# Nanobody recognition of an Ig-like domain from Erysipelothrix

## The chemical problem

The target was an Ig-like domain-containing protein from a species of Erysipelothrix, and the binder was a nanobody. The site mixed several kinds of surface: acidic side chains, a few basic ones, small patches of valine and tyrosine, and stretches of glycine and serine that offered little beyond their backbone. A binder had to satisfy the charges, cover the greasy patches and still come close to the flat parts. Structures and outcomes alike were computed by a prediction model; no assay measured any binding.

Target sequence: MRYPNPTVTVDKVENPTKIEATPAIAESSLKWVIKSGTTDIKSGTGSIITEDLKGLADGSYTVVFTERSPRGFNQRCSERFYSESTD

Starting nanobody sequence: QVQLQESGGGLVQPGGSLRLSCAASGLTLSDNAMSWYRQAPGKERELVATTFSGISRTQYADSVKGRFTISRDNAKNTVSLQMNSLKPEDTAVYYCNLREYGPLRSKRYWGQGTQVTVSS

Modelled complex:
Amino acid sequence: MRYPNPTVTVDKVENPTKIEATPAIAESSLKWVIKSGTTDIKSGTGSIITEDLKGLADGSYTVVFTERSPRGFNQRCSERFYSESTD
Amino acid sequence: QVQLQESGGGLVQPGGSLRLSCAASGLTLSDNAMSWYRQAPGKERELVATTFSGISRTQYADSVKGRFTISRDNAKNTVSLQMNSLKPEDTAVYYCNLREYGPLRSKRYWGQGTQVTVSS
Repeated sequence: MRYPNPTVTVDKVENPTKIEATPAIAESSLKWVIKSGTTDIKSGTGSIITEDLKGLADGSYTVVFTERSPRGFNQRCSERFYSESTD
Repeated sequence: QVQLQESGGGLVQPGGSLRLSCAASGLTLSDNAMSWYRQAPGKERELVATTFSGISRTQYADSVKGRFTISRDNAKNTVSLQMNSLKPEDTAVYYCNLREYGPLRSKRYWGQGTQVTVSS
């Protein structure tokens, strides 16, 4: 039987100020990567991204969270978002 | 090349309704957003509503929530703005905007605008 995947939400699809993952497994750890195309732009740990959303170039992005359970299972979730400066 | 064709502006009494339309052609990227902005005389242009390609999410300015509805026909790349319960403060030029998103880059396109006037 497989565990459900974690989930991720963005507060806004364009210019999010907060991205938050909800782990599916108790006592798990979360790591994240923000990608543009195939390029890793930023990475970190934890379930919440706020300050690292600042300073992103315009364009499309994918955030990927990887949840690692205490027993070593890995599960992933991802979400798309966009950055668009004014002017 | 990308072209935006706007329609639907006009003069209406307070409490009335209008429906704006904007058709986009020549798009080169599947990830995009279409928005309506408005600019009243002497004011900065403000975002009114946004819808995204392939994503069932919409965003509204607080001042229009519950009165305006944005909708999108992805097959025709056409966005509409249904404006109900119109007020004099809704008077502005309304602009269609398209943003195409790529990796580390976006492109932005504007329509020429359509005048909406809410007056007795």

Residues were numbered sequentially along each chain. In the starting model, CDR2 lay over the target's Val13 and Tyr82, while CDR3 ran from Glu14 past Ser60 and Ser36 to Asp58 and Glu84. This design was the first reference; each mutant was built on the reference current at the time.

## The two ends of CDR3 and the acidic edge

The first mutant combined Arg99 to Ser and Leu104 to Val. Together, these substitutions were predicted to disfavor complex formation, so the reference stayed. In the reference, the binder's Arg99 formed a salt bridge with the target's Glu14, and Leu104 packed on Ser36 and Tyr61. The mutant could not be placed reliably, so its new contacts were unknown. Serine's lack of charge may have cost the ionic contact, but the pair left the blame unassigned.

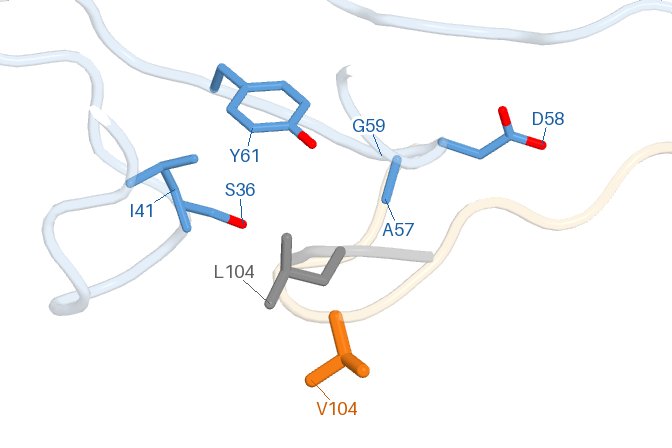
Close-up of Leu104 to Val laid onto the earlier design's pose, with the old side chain gray, the new one orange and target residues including Ser36, Ile41 and Tyr61 blue. Here and below, any dashes link polar atoms that lie close in one sampled model; the discussion ignores those that don't recur across predictions.

The next mutant carried Gln59 to Tyr and Arg108 to Asp. The affinity conferred by this pair was predicted to trail that of the reference by a wide margin, and it was set aside. Gln59 had only grazed the target's Lys12, Val13 and Glu14, whereas Arg108 had formed a salt bridge with Glu84. No dependable model of the mutant emerged. Aspartate probably replaced attraction to Glu84 with repulsion, though the share due to Tyr59 was not isolated.

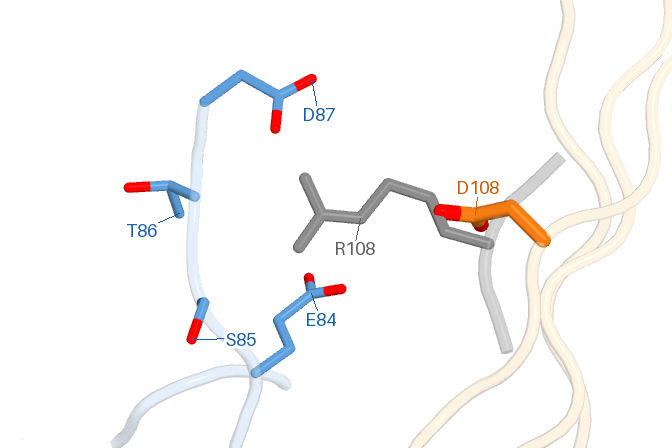
Close-up of Arg108 to Asp, with the target's Glu84, Ser85, Thr86 and Asp87.

A single substitution followed, Ser106 to Lys. Given this change, the mutant was expected to fall short of the reference in binding the target, and the reference was kept. Ser106 had hydrogen-bonded to the target's Glu84. A positive lysine might have seemed suited to that acid, but the model gave no trustworthy placement for it, and the known contacts did not explain the loss.

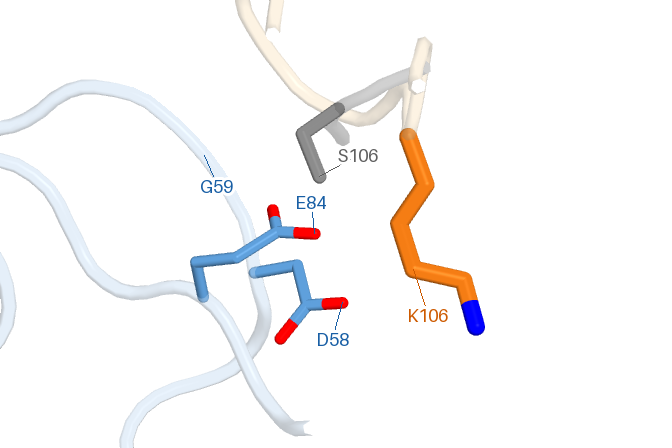
Close-up of Ser106 to Lys laid onto the earlier design's pose, near the target's Asp58, Gly59 and Glu84.

## The CDR3 tip

At the tip of the loop, Pro103 was changed to Val. Bottom line on Pro103 to Val: improved binding, as predicted, and the mutant became the new reference. The proline had packed on the target's Gly37; the valine packed on neighboring Ser36 instead. Both side chains were small and nonpolar, and a swap of one modest contact for another did not account for the gain.

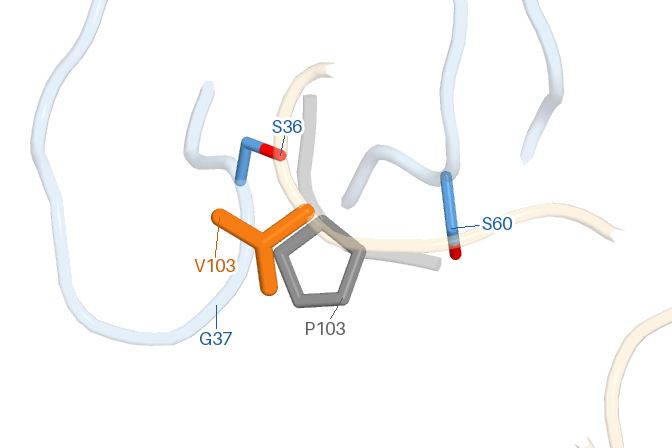
Close-up of Pro103 to Val, with the target's Ser36, Gly37 and Ser60.

Ser106 to Lys was then tested again, now beside Val103. The substitution was predicted to disfavor complex formation strongly, and the reference was unchanged. In this background Ser106 hydrogen-bonded to both Asp58 and Glu84 of the target. Once more the lysine mutant had no settled pose. Opposite charge evidently did not guarantee a fit here; the longer side chain may have been hard to accommodate where serine sat.

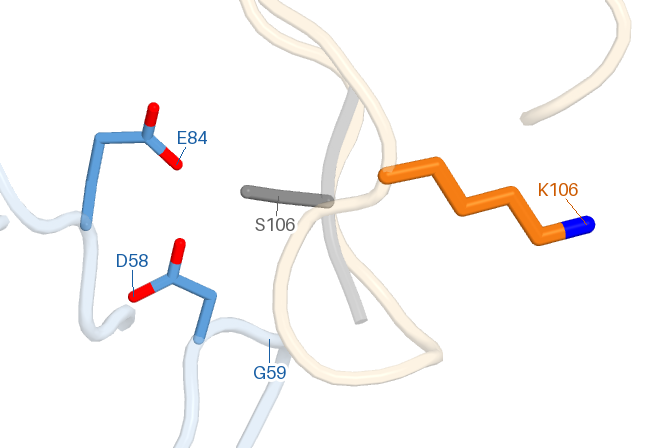
Close-up of Ser106 to Lys in the Val103 background, laid onto the earlier design's pose, with the target's Asp58, Gly59 and Glu84.

Next came Gly102 to Ser. The affinity conferred by this substitution was predicted to trail that of the reference, which was retained. Gly102 had paired backbone to backbone with the target's Ser60. Ser102 lost that hydrogen bond and only brushed Asp58 and Gly59. Nearby, Tyr101 no longer packed on Ser60, and Leu104 lost its backbone hydrogen bond to Ser36 and its packing on Ile41. The likeliest reading was that even a small side chain disturbed a close backbone approach.

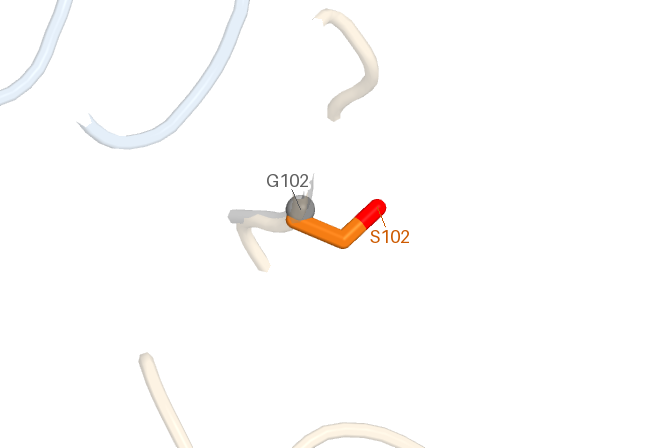
Close-up of Gly102 to Ser, where no target residue is close enough to be drawn.

## CDR2 residue 55 and the loop facing it

Ile55, in CDR2, was replaced by Met. Given this substitution, the mutant was expected to equal the reference in binding the target, and the reference was not replaced. Isoleucine had packed on the target's Val13, Arg80 and Tyr82, and methionine packed on the same three. Both are nonpolar and of similar bulk, which plausibly explained why so little changed.

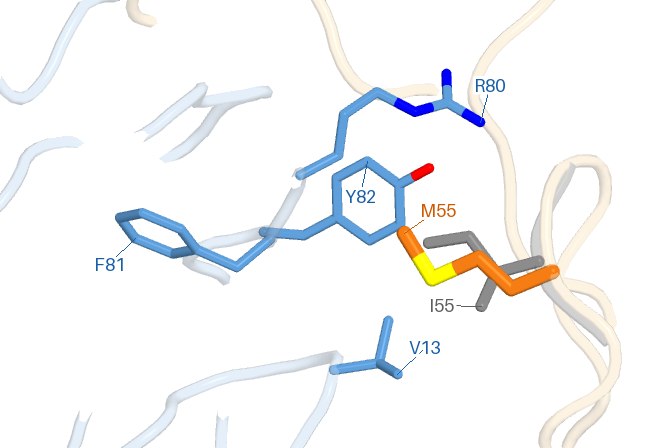
Close-up of Ile55 to Met, with the target's Val13, Arg80, Phe81 and Tyr82.

The same position was then changed to arginine, together with Gly102 to Asn. Bottom line on Ile55 to Arg with Gly102 to Asn: much poorer binding, by prediction, and the reference held. Ile55 had been packed against Val13, Arg80 and Tyr82, and Gly102 was again paired with Ser60 through its backbone. The mutant's pose was too uncertain to read. A positive charge close to the target's Arg80 was probably unwelcome, but the asparagine could have contributed as much.

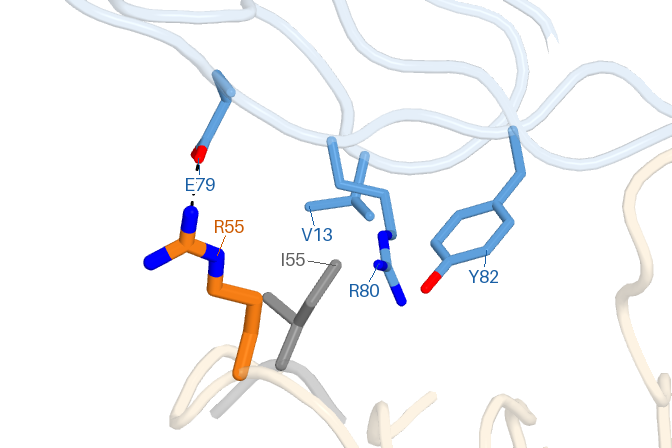
Close-up of Ile55 to Arg, with the target's Val13, Glu79, Arg80 and Tyr82.

Another pair joined Ile55 to Val and Ser106 to Asn. Together they were predicted to favor complex formation, and the mutant became the reference. Val55 kept only the packing on Val13. Asn106 did more than the serine: it packed on the target's Asp58 and hydrogen-bonded to Glu84 and to the backbone of Gly59 and Ser83. Gly54's backbone hydrogen bond to Arg80 and Tyr101's packing on Gly59 and Ser60 were lost. Asparagine's polar amide may have outweighed those losses, although the two changes were not tested apart.

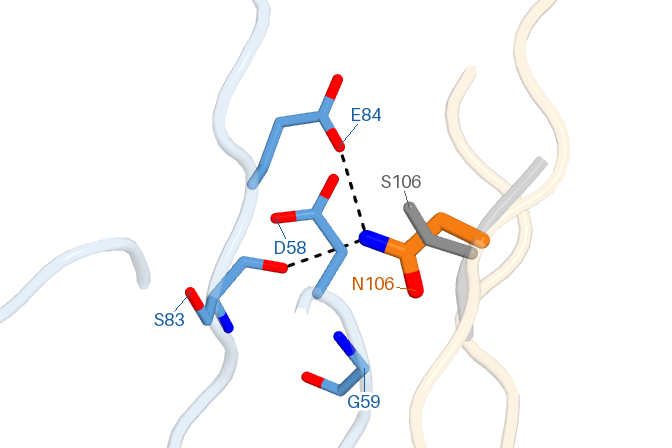
Close-up of Ser106 to Asn, with the target's Asp58, Gly59, Ser83 and Glu84.

## Tyr101 and its neighbors

Tyr101 to Phe was paired with Leu104 to Pro. The affinity conferred by the two was predicted to trail that of the reference, and neither was carried forward. Tyr101 had hydrogen-bonded to the target's Glu14 and packed on Tyr82; Phe101 packed on Gly59 and Tyr82 without the hydrogen bond. Leu104 had covered Ser36, Ala57 and Tyr61, while Pro104 only skirted Asp58. The backbone pairings of Gly102 with Ser60 and Arg105 with Asp58 also vanished, as did Asn106's bond to Glu84. New contacts included an Asp31 hydrogen bond to Ser60 and an Arg99 salt bridge with Glu84. Loss of nonpolar cover at 104 was a plausible factor, not an isolated one.

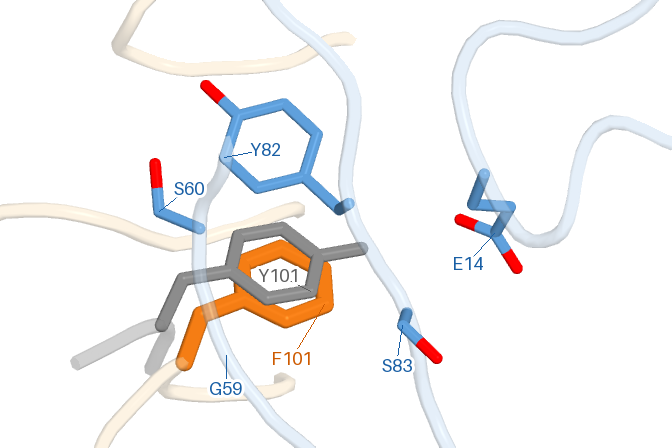
Close-up of Tyr101 to Phe, with the target's Glu14, Gly59, Ser60, Tyr82 and Ser83.

Tyr101 to His was examined alone. Given this substitution, the mutant was expected to fall far short of the reference in binding the target, so the reference remained. The tyrosine's hydrogen bond to Glu14 and packing on Tyr82 were the contacts at stake, and the histidine mutant yielded no reliable arrangement to compare. Histidine is aromatic and polar too, but smaller, and perhaps could not serve both neighbors.

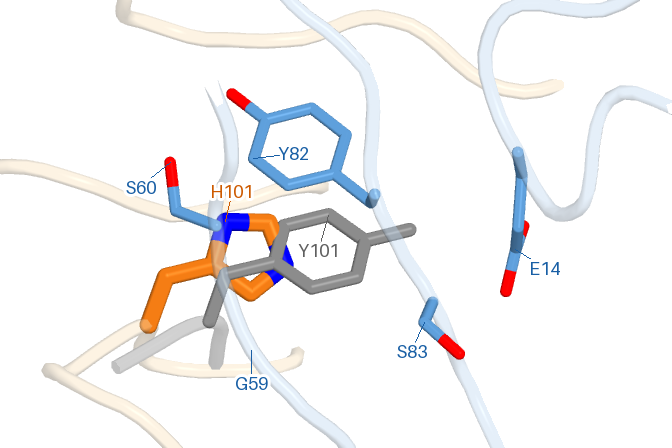
Close-up of Tyr101 to His, with the target's Glu14, Gly59, Ser60, Tyr82 and Ser83.

A further mutant combined Arg57 to Gly with Asn106 to Arg. Bottom line on Arg57 to Gly with Asn106 to Arg: binding predicted to be far poorer, with the reference unchanged. In CDR2, Arg57 had packed on the target's Val13 and hydrogen-bonded to the backbone of Val10. Asn106 had its contacts with Asp58, Gly59, Ser83 and Glu84. The model left the mutant without a firm placement. Glycine had no side chain to replace Arg57's contacts, a probable cost, but the effect of Arg106 could not be separated.

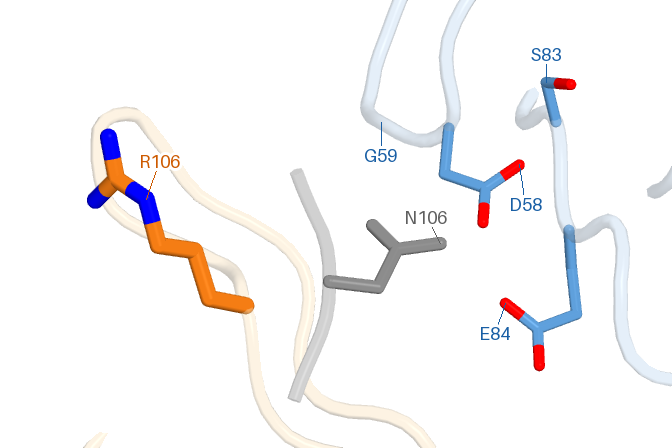
Close-up of Asn106 to Arg laid onto the earlier design's pose, with the target's Asp58, Gly59, Ser83 and Glu84.

## Phe52, residue 105 and Tyr101

Phe52, in CDR2, was changed to Ser. This substitution was predicted to disfavor complex formation strongly, and the reference was kept. The phenylalanine had packed on the target's Val13 and Glu14. No convincing pose was found for the mutant. Serine is small and polar, so it probably left the nonpolar surface of Val13 poorly covered.

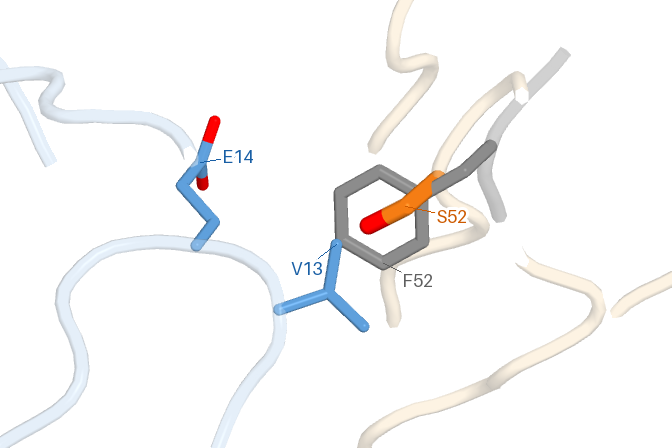
Close-up of Phe52 to Ser laid onto the earlier design's pose, with the target's Val13 and Glu14.

In CDR3, Arg105 was replaced by Tyr. The affinity conferred by this substitution was predicted to exceed that of the reference, and Tyr105 was carried forward. The backbone-to-backbone hydrogen bond between residue 105 and the target's Asp58 was the same before and after. Gains appeared elsewhere: Asp31 hydrogen-bonded to Ser60, Tyr101 packed on Ser60, and Val103 packed on Gly37. No contact by the tyrosine side chain itself explained the result.

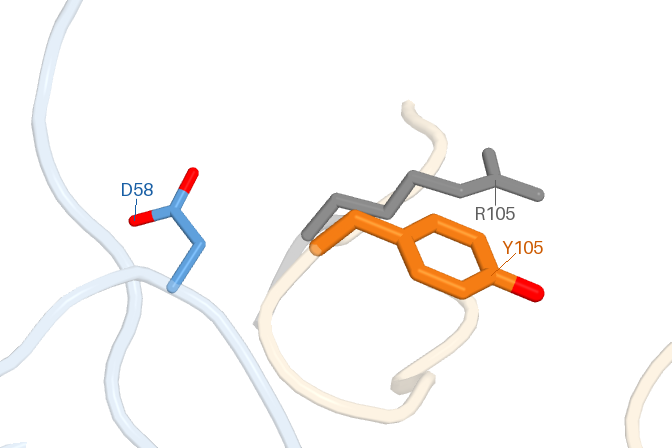
Close-up of Arg105 to Tyr, with the target's Asp58.

Tyr101 to Phe returned, this time alone. Given this substitution, the mutant was expected to fall short of the reference in binding the target, and Tyr101 stayed. Phe101 kept the packing on the target's Ser60 and Tyr82 but lost the hydrogen bond to Glu14, since phenylalanine has no hydroxyl. That was the simplest explanation, though Val103 also lost Gly37, and Leu104 lost its backbone hydrogen bond to Ser36 and its packing on Ile41. Added packing by Asp31 on Ser60 and an Arg99 salt bridge with Glu84 did not compensate.

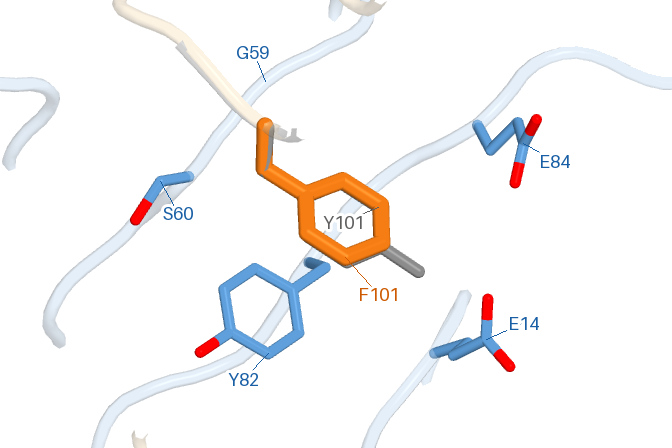
Close-up of Tyr101 to Phe in the Tyr105 background, with the target's Glu14, Gly59, Ser60, Tyr82 and Glu84.

Phe52 was next changed to Met. Bottom line on Phe52 to Met: much poorer binding, according to the prediction, and the reference was retained. Phe52 now packed on the target's Val13, Glu14 and Tyr82. The methionine mutant could not be modelled with confidence. Because methionine is also nonpolar, greasiness alone seemed insufficient; the flat aromatic ring may have mattered.

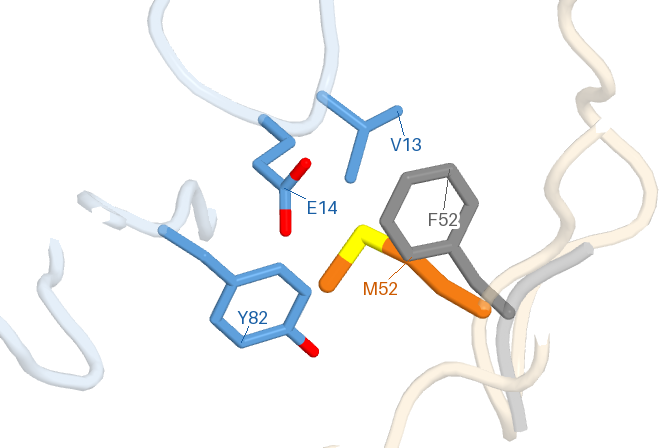
Close-up of Phe52 to Met laid onto the earlier design's pose, with the target's Val13, Glu14 and Tyr82.

## CDR3 against the target's strands, and the loop edges

Leu104 to Pro was combined with Asn106 to Ser. The pair was predicted to disfavor complex formation strongly, and the reference did not change. Leu104 had packed on the target's Ser36, Ile41 and Tyr61 and hydrogen-bonded to Ser36 through its backbone; Pro104 merely touched Asp58. Ser106 kept only marginal contact with Asp58 and Glu84, losing asparagine's hydrogen bonds. Gly102's pairing with Ser60 and the packing of Tyr101 on Ser60 and Val103 on Ser36 went too, while Val55 gained Arg80. Reduced nonpolar cover and fewer polar contacts both probably contributed.

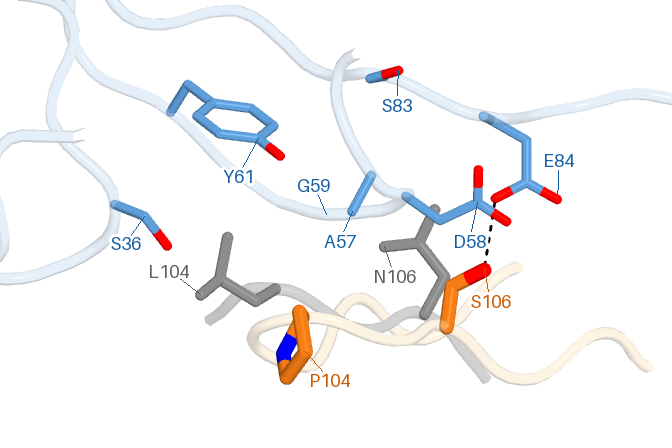
Close-up of Leu104 to Pro and Asn106 to Ser, with target residues including Ser36, Asp58, Tyr61, Ser83 and Glu84.

Gly54 to Leu, in CDR2, was tested with Arg108 to Asn, in CDR3. The affinity conferred by the pair was predicted to exceed that of the reference, and the mutant took its place. Gly54 had no steady contact, whereas Leu54 packed on the target's Arg80, and Val55 gained Arg80 and Tyr82. Asn108 gave up Arg108's salt bridges with Asp58 and Glu84, but Arg99 now bridged to Glu84. Val103's packing and Leu104's backbone hydrogen bond to Ser36 were lost. Extra CDR2 packing may have helped; the contribution of Asn108 remained unclear.

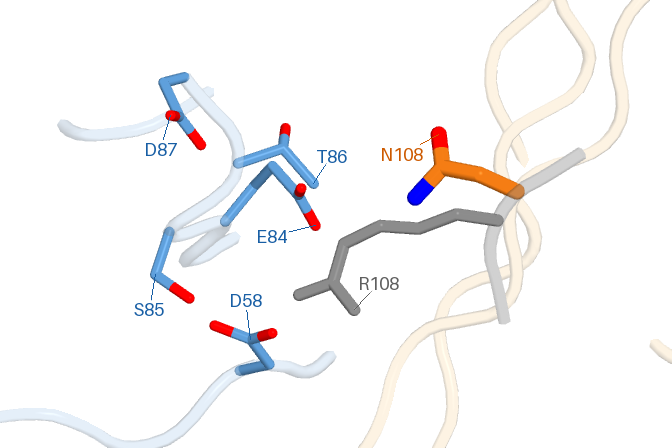
Close-up of Arg108 to Asn, with the target's Asp58, Glu84, Ser85, Thr86 and Asp87.

## What this site asks of a binder

This last mutant was the overall best, predicted to bind far better than the starting design. It carried Gly54 to Leu, Ile55 to Val, Pro103 to Val, Arg105 to Tyr, Ser106 to Asn and Arg108 to Asn.

Final nanobody sequence: QVQLQESGGGLVQPGGSLRLSCAASGLTLSDNAMSWYRQAPGKERELVATTFSLVSRTQYADSVKGRFTISRDNAKNTVSLQMNSLKPEDTAVYYCNLREYGVLYNKNYWGQGTQVTVSS

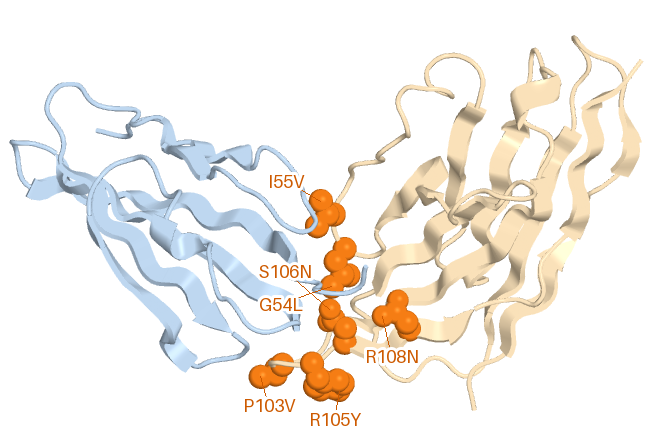
The whole final complex, with the target pale blue, the binder pale orange and the side chains that differ from the start shown as orange spheres.

The predictions favored an aromatic residue at 52, where both serine and methionine fared far worse, and tyrosine at 101, which combined packing on Tyr82 with a hydrogen bond to Glu14. Glycine suited 102, where the backbone met Ser60. Position 55 tolerated medium-sized nonpolar side chains; arginine there was doubtful, having been tested only beside another change.

At 106, asparagine looked the best choice for reaching Asp58, Glu84 and the nearby backbone, although it arrived with Val55. Lysine lost out twice, so acidic neighbors alone did not justify a long basic side chain. Valine at 103 and tyrosine at 105 were each favored in single tests, for reasons the contacts left open.

Other lessons were more tentative. Leucine at 104 seemed worth keeping over proline, and arginine at 57 and 99 made useful contacts, but their replacements were tested only in pairs. Leucine at 54 and asparagine at 108 succeeded together. Aspartate at 108, facing Glu84, was best avoided, with the caution that it too had been tried only in company.